The target was a PepSY domain-containing protein.

Target sequence: MSAPDLTPDARRPTKPNTPPSTPAEDLGTVTQGRLQDLIRKQVVRSLGSPADLLAIHVRPLWDDRYRVNVVVGKEYTSSKIIQSYFLAADSDGNIIRSSPEVTRLY

Starting nanobody (VHH), numbered sequentially: QVQLVESGGGPVEAGGSLRLSCAASGRTFSISATAWFRQAPGKEREFLSVLLRSGFELSIADSVKGRFTMSRDPAKITVYLQMNGLKPEDTAVYYCAATQNSEGLYFRLPGSYDDWGQGTQVTVSS

Structure prediction before any mutation:
């Protein structure tokens, strides 16, 4: 019975340990965060919302390319990635292309 | 810092409705997500719903899906929890919580939230 290695220490911070930056940097972060929220919205709209949805992590890669991980679980230590997408999105967060394709499963 | 104040709780009969409000003040432009939790006596704090800065309800707990809806006043920084079809098991202190962290947010986990309100009591009688 093996899940992928999901130890919180190996993948991402398990707790917020760095507050957001000052207002000047926050304006740039707010713009980036807005696009990432739009992508989260479109992924959930397309995929549906799984039970125990814990996080949708959107990682910018380059240009309009993103890695999106859909994480489920009740706690950090029992969390797992159930879907992982390499996708392109426009500035409104519309998914132009994804691998694998985002299809409704929930 | 962000200060959060809940209101709108109180006694209500089973089957009734309440709308809770969460008023935010301080550095509210930095809020990336706002959530509702509740805590019944002797139990751990339970996640209910989370709203992203955009006003999109990203997730809602199965125990309240279809009965509770989270929303935001587009002209204000107040978020709401509309609670319909209330049951005695919904009796709890209801808390709103906010975080500035959007990238690594584990939105169902209380530890992901930086700021919390004082809570408002909801009591549902039979």
């Amino acid at each position: 019975m093996s899940a992928p290695d999901l130890t919180p220490d190996a993948r991402r911070p398990t707790k917020p340990n760095t507050p957001p930056s000052t207002p000047a940097e926050d304006l740039g972060t707010v713009t980036q965060g807005r696009l990432q929220d739009l992508i989260r919205k479109q992924v959930v709209r397309s995929l549906g919302s799984p039970a125990d949805l814990l996080a949708i992590h959107v990682r910018p890669l380059w240009d309009d390319r993103y890695r999106v991980n859909v994480v489920v679980g009740k706690e950090y230590t029992s969390s797992k990635i159930i879907q992982s997408y390499f996708l392109a999105a426009d500035s409104d967060g519309n998914i132009i292309r994804s691998s694998p394709e985002v299809t409704r499963l929930y | 810092q962000v200060q959060l104040v809940e209101s709108g709780g109180g006694p209500v009969e089973a089957g009734g409705s309440l709308r809770l409000s969460c008023a935010a003040s301080g550095r509210t432009f930095s809020i990336s997500a706002t959530a509702w939790f509740r805590q019944a006596p002797g139990k751990e704090r339970e996640f209910l719903s989370v709203l992203l800065r955009s006003g999109f309800e990203l997730s809602i707990a199965d125990s309240v899906k279809g009965r509770f809806t989270m929303s935001r006043d587009p002209a204000k920084i107040t978020v709401y929890l509309q609670m319909n079809g209330l049951k005695p098991e919904d009796t709890a202190v209801y808390y709103c919580a906010a975080t500035q962290n959007s990238e690594g947010l584990y939105f169902r986990l209380p530890g992901s939230y930086d700021d919390w309100g004082q809570g408002t009591q909801v009591t549902v009688s039979s």

All structures and effects below were derived by comparing computed predictions, and none was measured.

## Step 1: Tyr106 to Phe

Binder Tyr106, in CDR3, packed against target Leu54, His57 and Tyr76. Changing it to Phe yielded a looser predicted binder, and the starting design was kept. No reliable pose emerged, suggesting that the hydroxyl mattered in this arrangement of the loop.

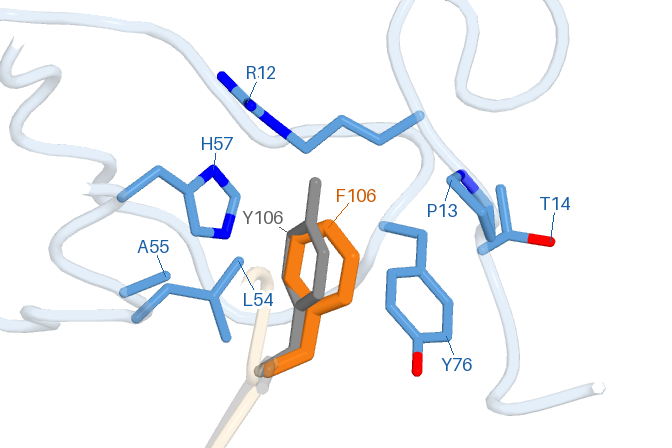
Tyr106 to Phe overlaid on the earlier pose, with the old side chain gray, the new one orange, and target residues including Leu54, His57 and Tyr76 blue. The close-ups each come from a single predicted structure, whose polar contacts are dashed; the discussion ignores those that don't recur across predictions.

## Step 2: Asp114 to Ala

Asp114, in the binder's CDR3, had no steady target contact. The Ala variant seemed, in the model, to bind about as strongly as the working design and was not adopted. Ala made no steady contact either, and contacts lost elsewhere as the pose shifted apparently cost little.

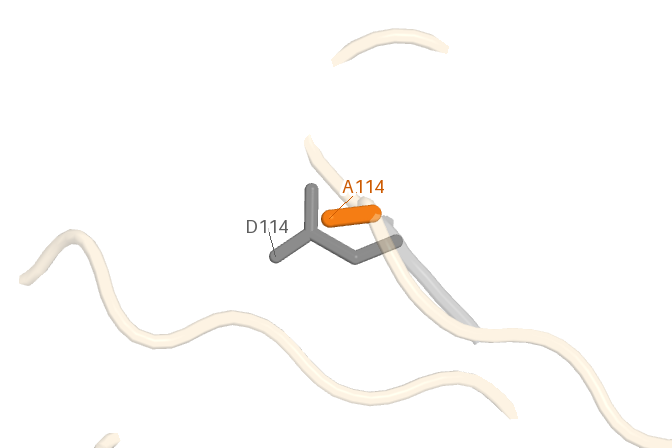
Asp114 to Ala, with no target residue close enough to draw.

## Step 3: Gln100 to Ala

Binder Gln100, also in CDR3, likewise lacked a lasting contact. With Ala there, the binder was expected to come out level with the working design, which was retained. Ala stayed off the target, and a shifted pose brought a salt bridge between binder Asp114 and target Arg12 without evident net benefit.

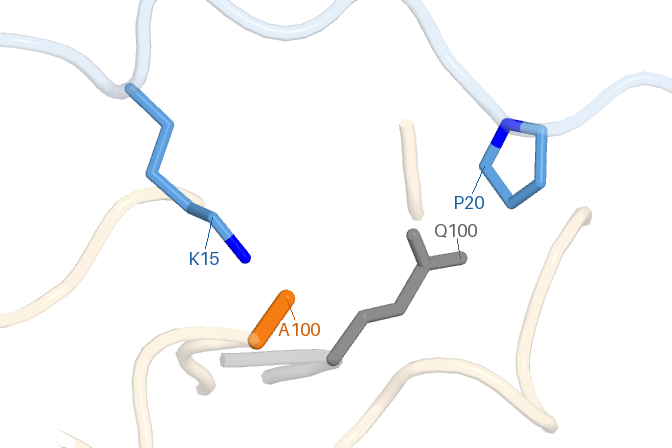
Gln100 to Ala near target Lys15 and Pro20.

## Step 4: Phe107 to Val

In CDR3, Phe107 packed on target Leu53, Leu54 and Ala55 and formed a backbone hydrogen bond with Leu54. Val likely made the binder tighter, by prediction, and this variant became the working design. Val kept both the bond and the packing with Leu54, while the shifted pose brought binder Phe29 and Arg53 to target Arg34. Its β-branched side chain favors an extended backbone, which may have suited pairing with the target strand.

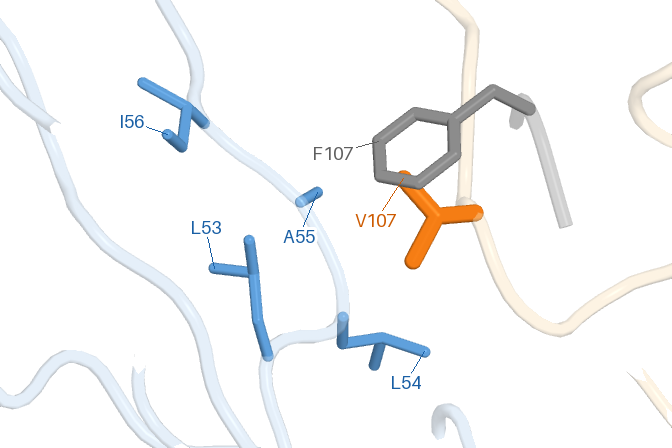
Phe107 to Val beside target Leu53, Leu54, Ala55 and Ile56.

## Step 5: Ser102 to Thr

CDR3 residue Ser102 hydrogen-bonded to Asp37 on a target helix. Tighter binding was computed for Thr, and the mutation was carried forward. Thr bonded to target Asp37 and Arg40 and also packed on Asp37, so the added methyl group probably improved the fit against the helix.

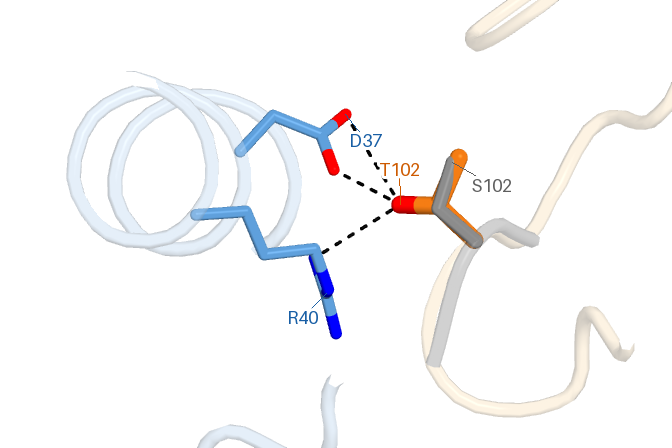
Ser102 to Thr beside target Asp37 and Arg40.

## Step 6: Leu105 to Val

Leu105, in CDR3, only grazed target Leu54 and Ala55. Changing it to Val yielded a much looser predicted binder and was rejected. Val grazed the same residues, so local contacts did not explain the result. The pose shifted, however, and binder Phe29 and Leu52 lost contact with target Arg34 and Lys41, respectively.

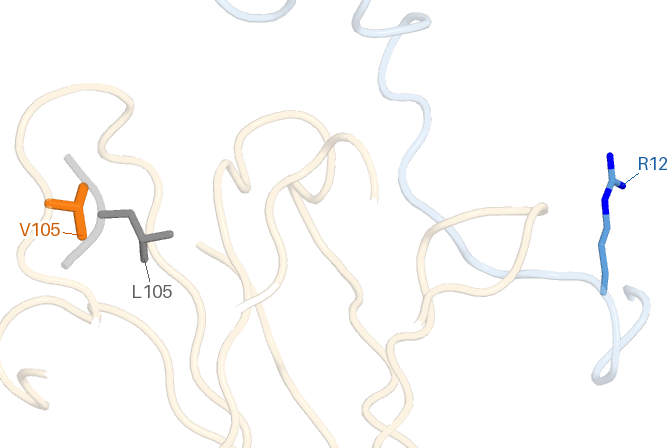
Leu105 to Val near target Arg12.

## Step 7: Gln100 to Ala

This CDR3 mutation was repeated in the working design carrying Val107 and Thr102, where Gln100 still had no steady contact. Modelled binding seemed about as strong as before, and Gln was kept. Ala also stayed clear of the target, consistent with a minor role for this position.

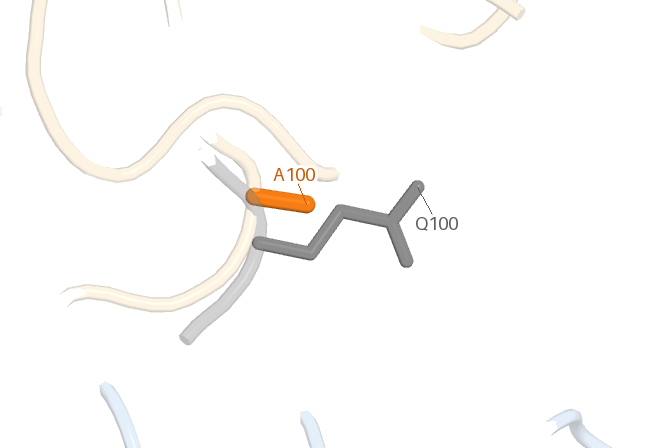
Gln100 to Ala, with no target residue within drawing range.

## Step 8: Thr102 to Pro, Gly104 to Trp, Leu105 to Val and Tyr106 to Phe

These mutations all lay in CDR3. Thr102 bonded to target Asp37 and Arg40, Gly104 had no steady contact, Leu105 brushed Leu54 and Ala55, and Tyr106 packed on Leu54, Ala55 and Tyr76. The combination was predicted to come out ahead and became the working design.

In a shifted pose, Pro102 made backbone hydrogen bonds with target Gln36 and Arg40. Trp104 packed on target Ala3, Leu6, Ala55 and His57, and hydrogen-bonded to His57. Val105 lay against target Arg40 and paired its backbone with Ile56, while Phe106 met Leu6, Arg11 and Ala55. The loop thus appeared to pair further along the target strand while engaging the N-terminal segment. No single mutation could be credited, and Val105 and Phe106 had each scored as losses alone, so their effects evidently depended on their neighbors.

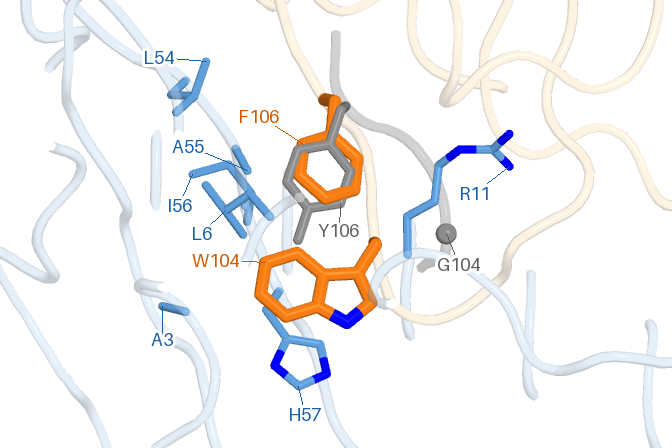
Tyr106 to Phe and Gly104 to Trp among target Ala3, Leu6, Arg11, Ala55 and His57.

## Step 9: Phe56 to Lys, Asn101 to Phe, Glu103 to Asp and Tyr113 to Ser

Phe56, in CDR2, packed on target Lys41, Val44 and Arg45. In CDR3, Asn101 and Tyr113 had no steady contacts, whereas Glu103 lay along target Val58 to Pro60, hydrogen-bonded to Arg40, His57 and Val58, and formed a salt bridge with Arg59. Together, the mutations likely made the modelled binder far looser, and they were discarded. No dependable pose remained. Lys may have been repelled by the basic helix, and Asp may have been too short, but the effects were not separable.

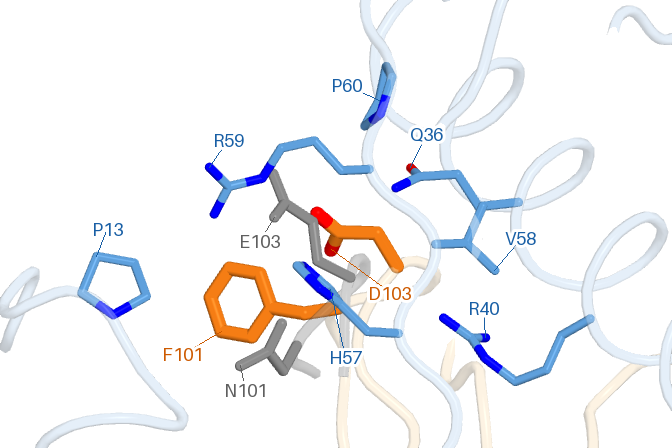
Glu103 to Asp and Asn101 to Phe overlaid on the earlier pose, near target Arg40, His57 and Arg59.

## Step 10: Glu103 to Leu

Binder Glu103, the partner of target His57 and Arg59, was next changed alone. Much weaker binding was computed for Leu, and Glu was retained. The complex could not be modelled reliably. Leu can form neither a salt bridge nor a side-chain hydrogen bond, so the site probably needed a carboxylate, perhaps with the full reach of Glu.

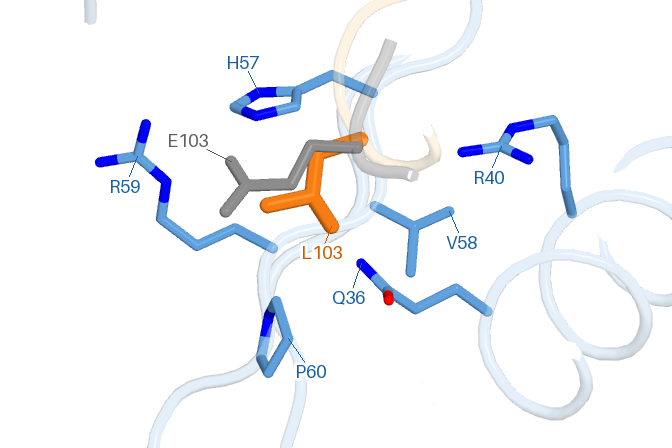
Glu103 to Leu overlaid on the earlier pose, beside target His57, Val58, Arg59 and Pro60.

## Step 11: Phe106 to Tyr

Binder Phe106 rested against target Leu6, Arg11 and Ala55. Restoring Tyr yielded a far looser predicted binder, so Phe stayed. The pose shifted, and Tyr packed on target Leu54 and Tyr76, as it had earlier. The hydroxyl presumably suited that older site but not the largely nonpolar one near Leu6, which would account for the opposite preference in step 1.

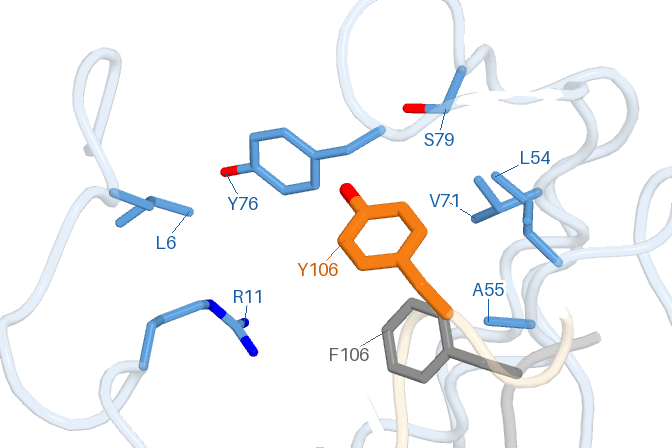
Phe106 to Tyr among target Leu6, Arg11, Leu54, Ala55 and Tyr76.

## Step 12: Leu52 to Phe

Leu52, in CDR2, packed against target Asp37, Arg40 and Lys41. The Phe variant seemed in the prediction to bind far less strongly and was dropped. It had no reliable pose, possibly because a rigid ring could not fit where Leu nestled against the helix.

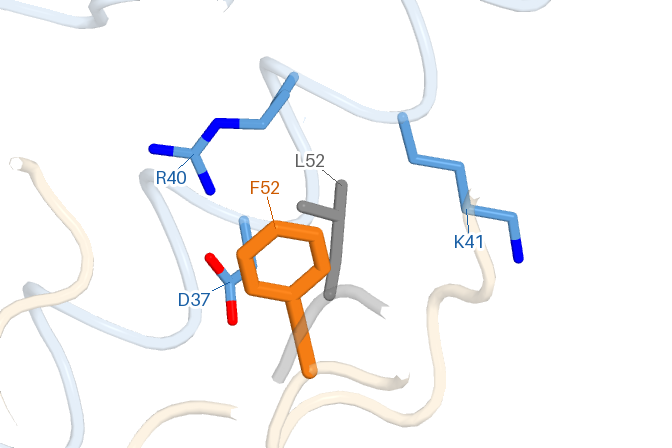
Leu52 to Phe beside target Asp37, Arg40 and Lys41.

## Step 13: Arg108 to Leu

CDR3 residue Arg108 hydrogen-bonded to the backbone of target Leu53 and Gly73. The Leu variant was expected to fall well behind the working design, which was kept. In a shifted pose, it and binder Leu109 packed on target Leu54. Nonpolar packing apparently could not replace a long side chain donating hydrogen bonds to backbone carbonyls.

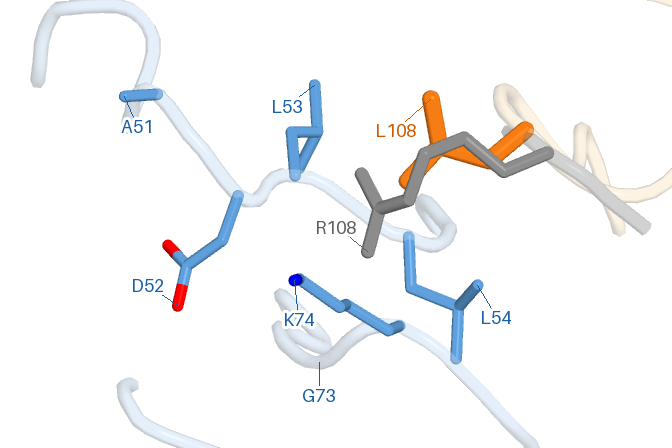
Arg108 to Leu near target Leu53, Leu54 and Gly73.

## Step 14: Arg27 to His, Phe29 to Tyr, Leu52 to Asp and Ser54 to Arg

In CDR1, Arg27 formed a salt bridge with target Asp26, and Phe29 packed on Val30. In CDR2, Leu52 lay against the target helix and Ser54 hydrogen-bonded to its Asp37. The set likely made the binder much looser, as modelled, and was not adopted. No credible pose was found. Asp52 may have been repelled by target Asp37, and Arg54 may have been too bulky, although neither was tested alone.

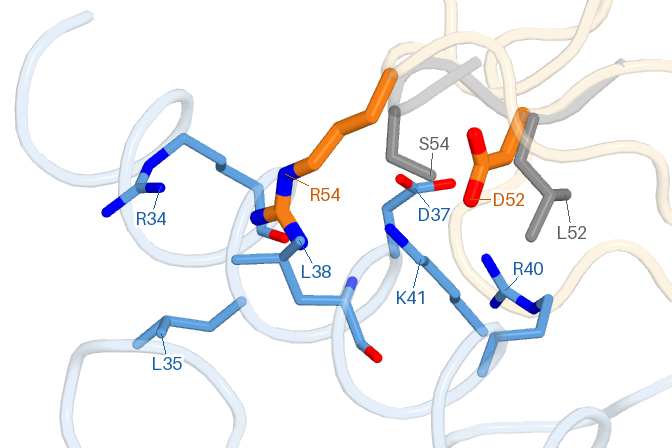
Ser54 to Arg and Leu52 to Asp overlaid on the earlier pose, near target Asp37, Arg40 and Lys41.

## Step 15: Arg27 to Thr, Ser54 to Arg, Phe56 to Glu and Arg108 to Asp

Binder Arg27 and Ser54 engaged target Asp26 and Asp37, respectively, Phe56 covered target Val44, and Arg108 bonded to the target backbone. Far weaker binding was computed for the combination, leaving the working design unchanged. No reliable pose resulted. The loss could not be apportioned, but Thr27 could not form a salt bridge, Glu56 replaced a nonpolar ring, and Asp108 could not donate to carbonyls.

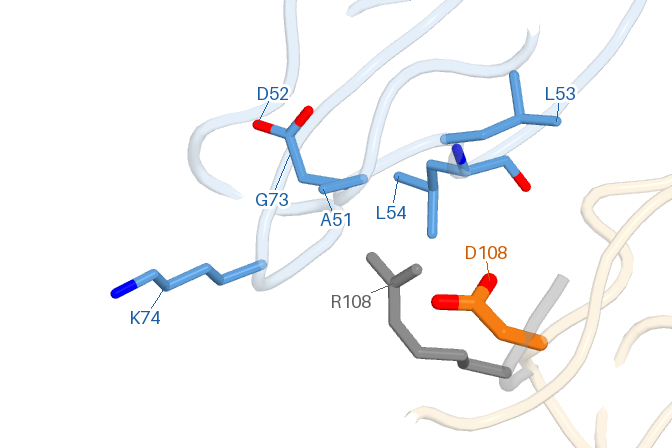
Arg108 to Asp overlaid on the earlier pose, near target Asp52, Leu53 and Gly73.

## Step 16: Trp104 to Asn

Binder Trp104 spanned target Ala3, Leu6, Ala55 and His57 and hydrogen-bonded to the last. Asn yielded a much looser predicted binder and was rejected. No dependable pose was obtained. Asn can also hydrogen-bond, so the remodelled loop probably relied on the broad indole surface.

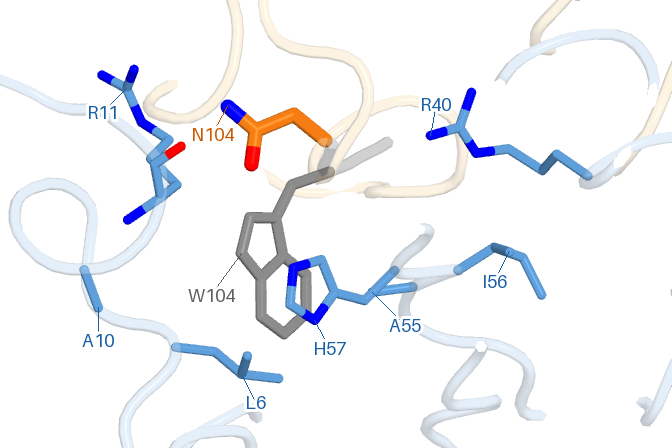
Trp104 to Asn overlaid on the earlier pose, near target Leu6, Ala55 and His57.

## Final design and target preferences

The best design was that of step 8, carrying Pro102, Trp104, Val105, Phe106 and Val107. Its interface was modelled with confidence, and it was predicted to bind far more strongly than the starting design.

Final sequence: QVQLVESGGGPVEAGGSLRLSCAASGRTFSISATAWFRQAPGKEREFLSVLLRSGFELSIADSVKGRFTMSRDPAKITVYLQMNGLKPEDTAVYYCAATQNPEWVFVRLPGSYDDWGQGTQVTVSS

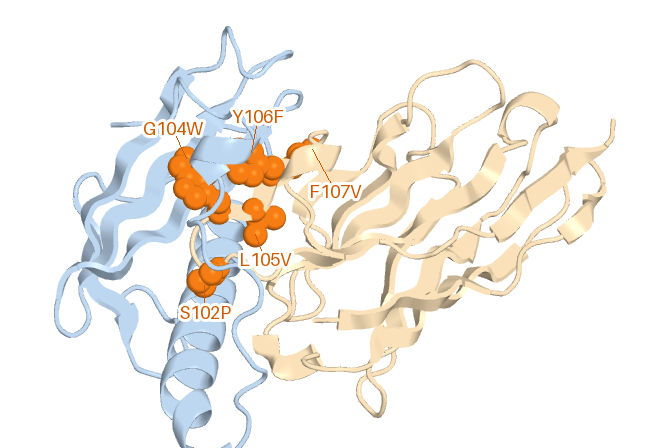
The final complex, with the target pale blue, the binder pale orange and the side chains differing from the start as orange spheres.

The predictions favored a CDR3 whose backbone paired with the target strand at Leu54, Ile56 and Val58, through binder Val107, Val105 and Glu103. Single mutations supported Glu103 for target His57 and Arg59, large aromatics at binder positions 104 and 106 for the patch around target Leu6 and Ala55, and Arg108 for the target backbone. Against the helix bearing target Asp37 to Arg45, they supported Leu over Phe at binder position 52. Binder Pro102, Ser54 and Phe56 also met this helix, and Arg27 met target Asp26, but these were judged only in combinations.

In this pose, the predictions disfavored Leu at binder positions 103 and 108, a small polar residue at 104, a hydroxyl on the ring at 106 and extra bulk at 52. Trimming the noncontacting Gln100 or Asp114 brought no predicted gain, and preferences at 105 and 106 depended on the surrounding loop.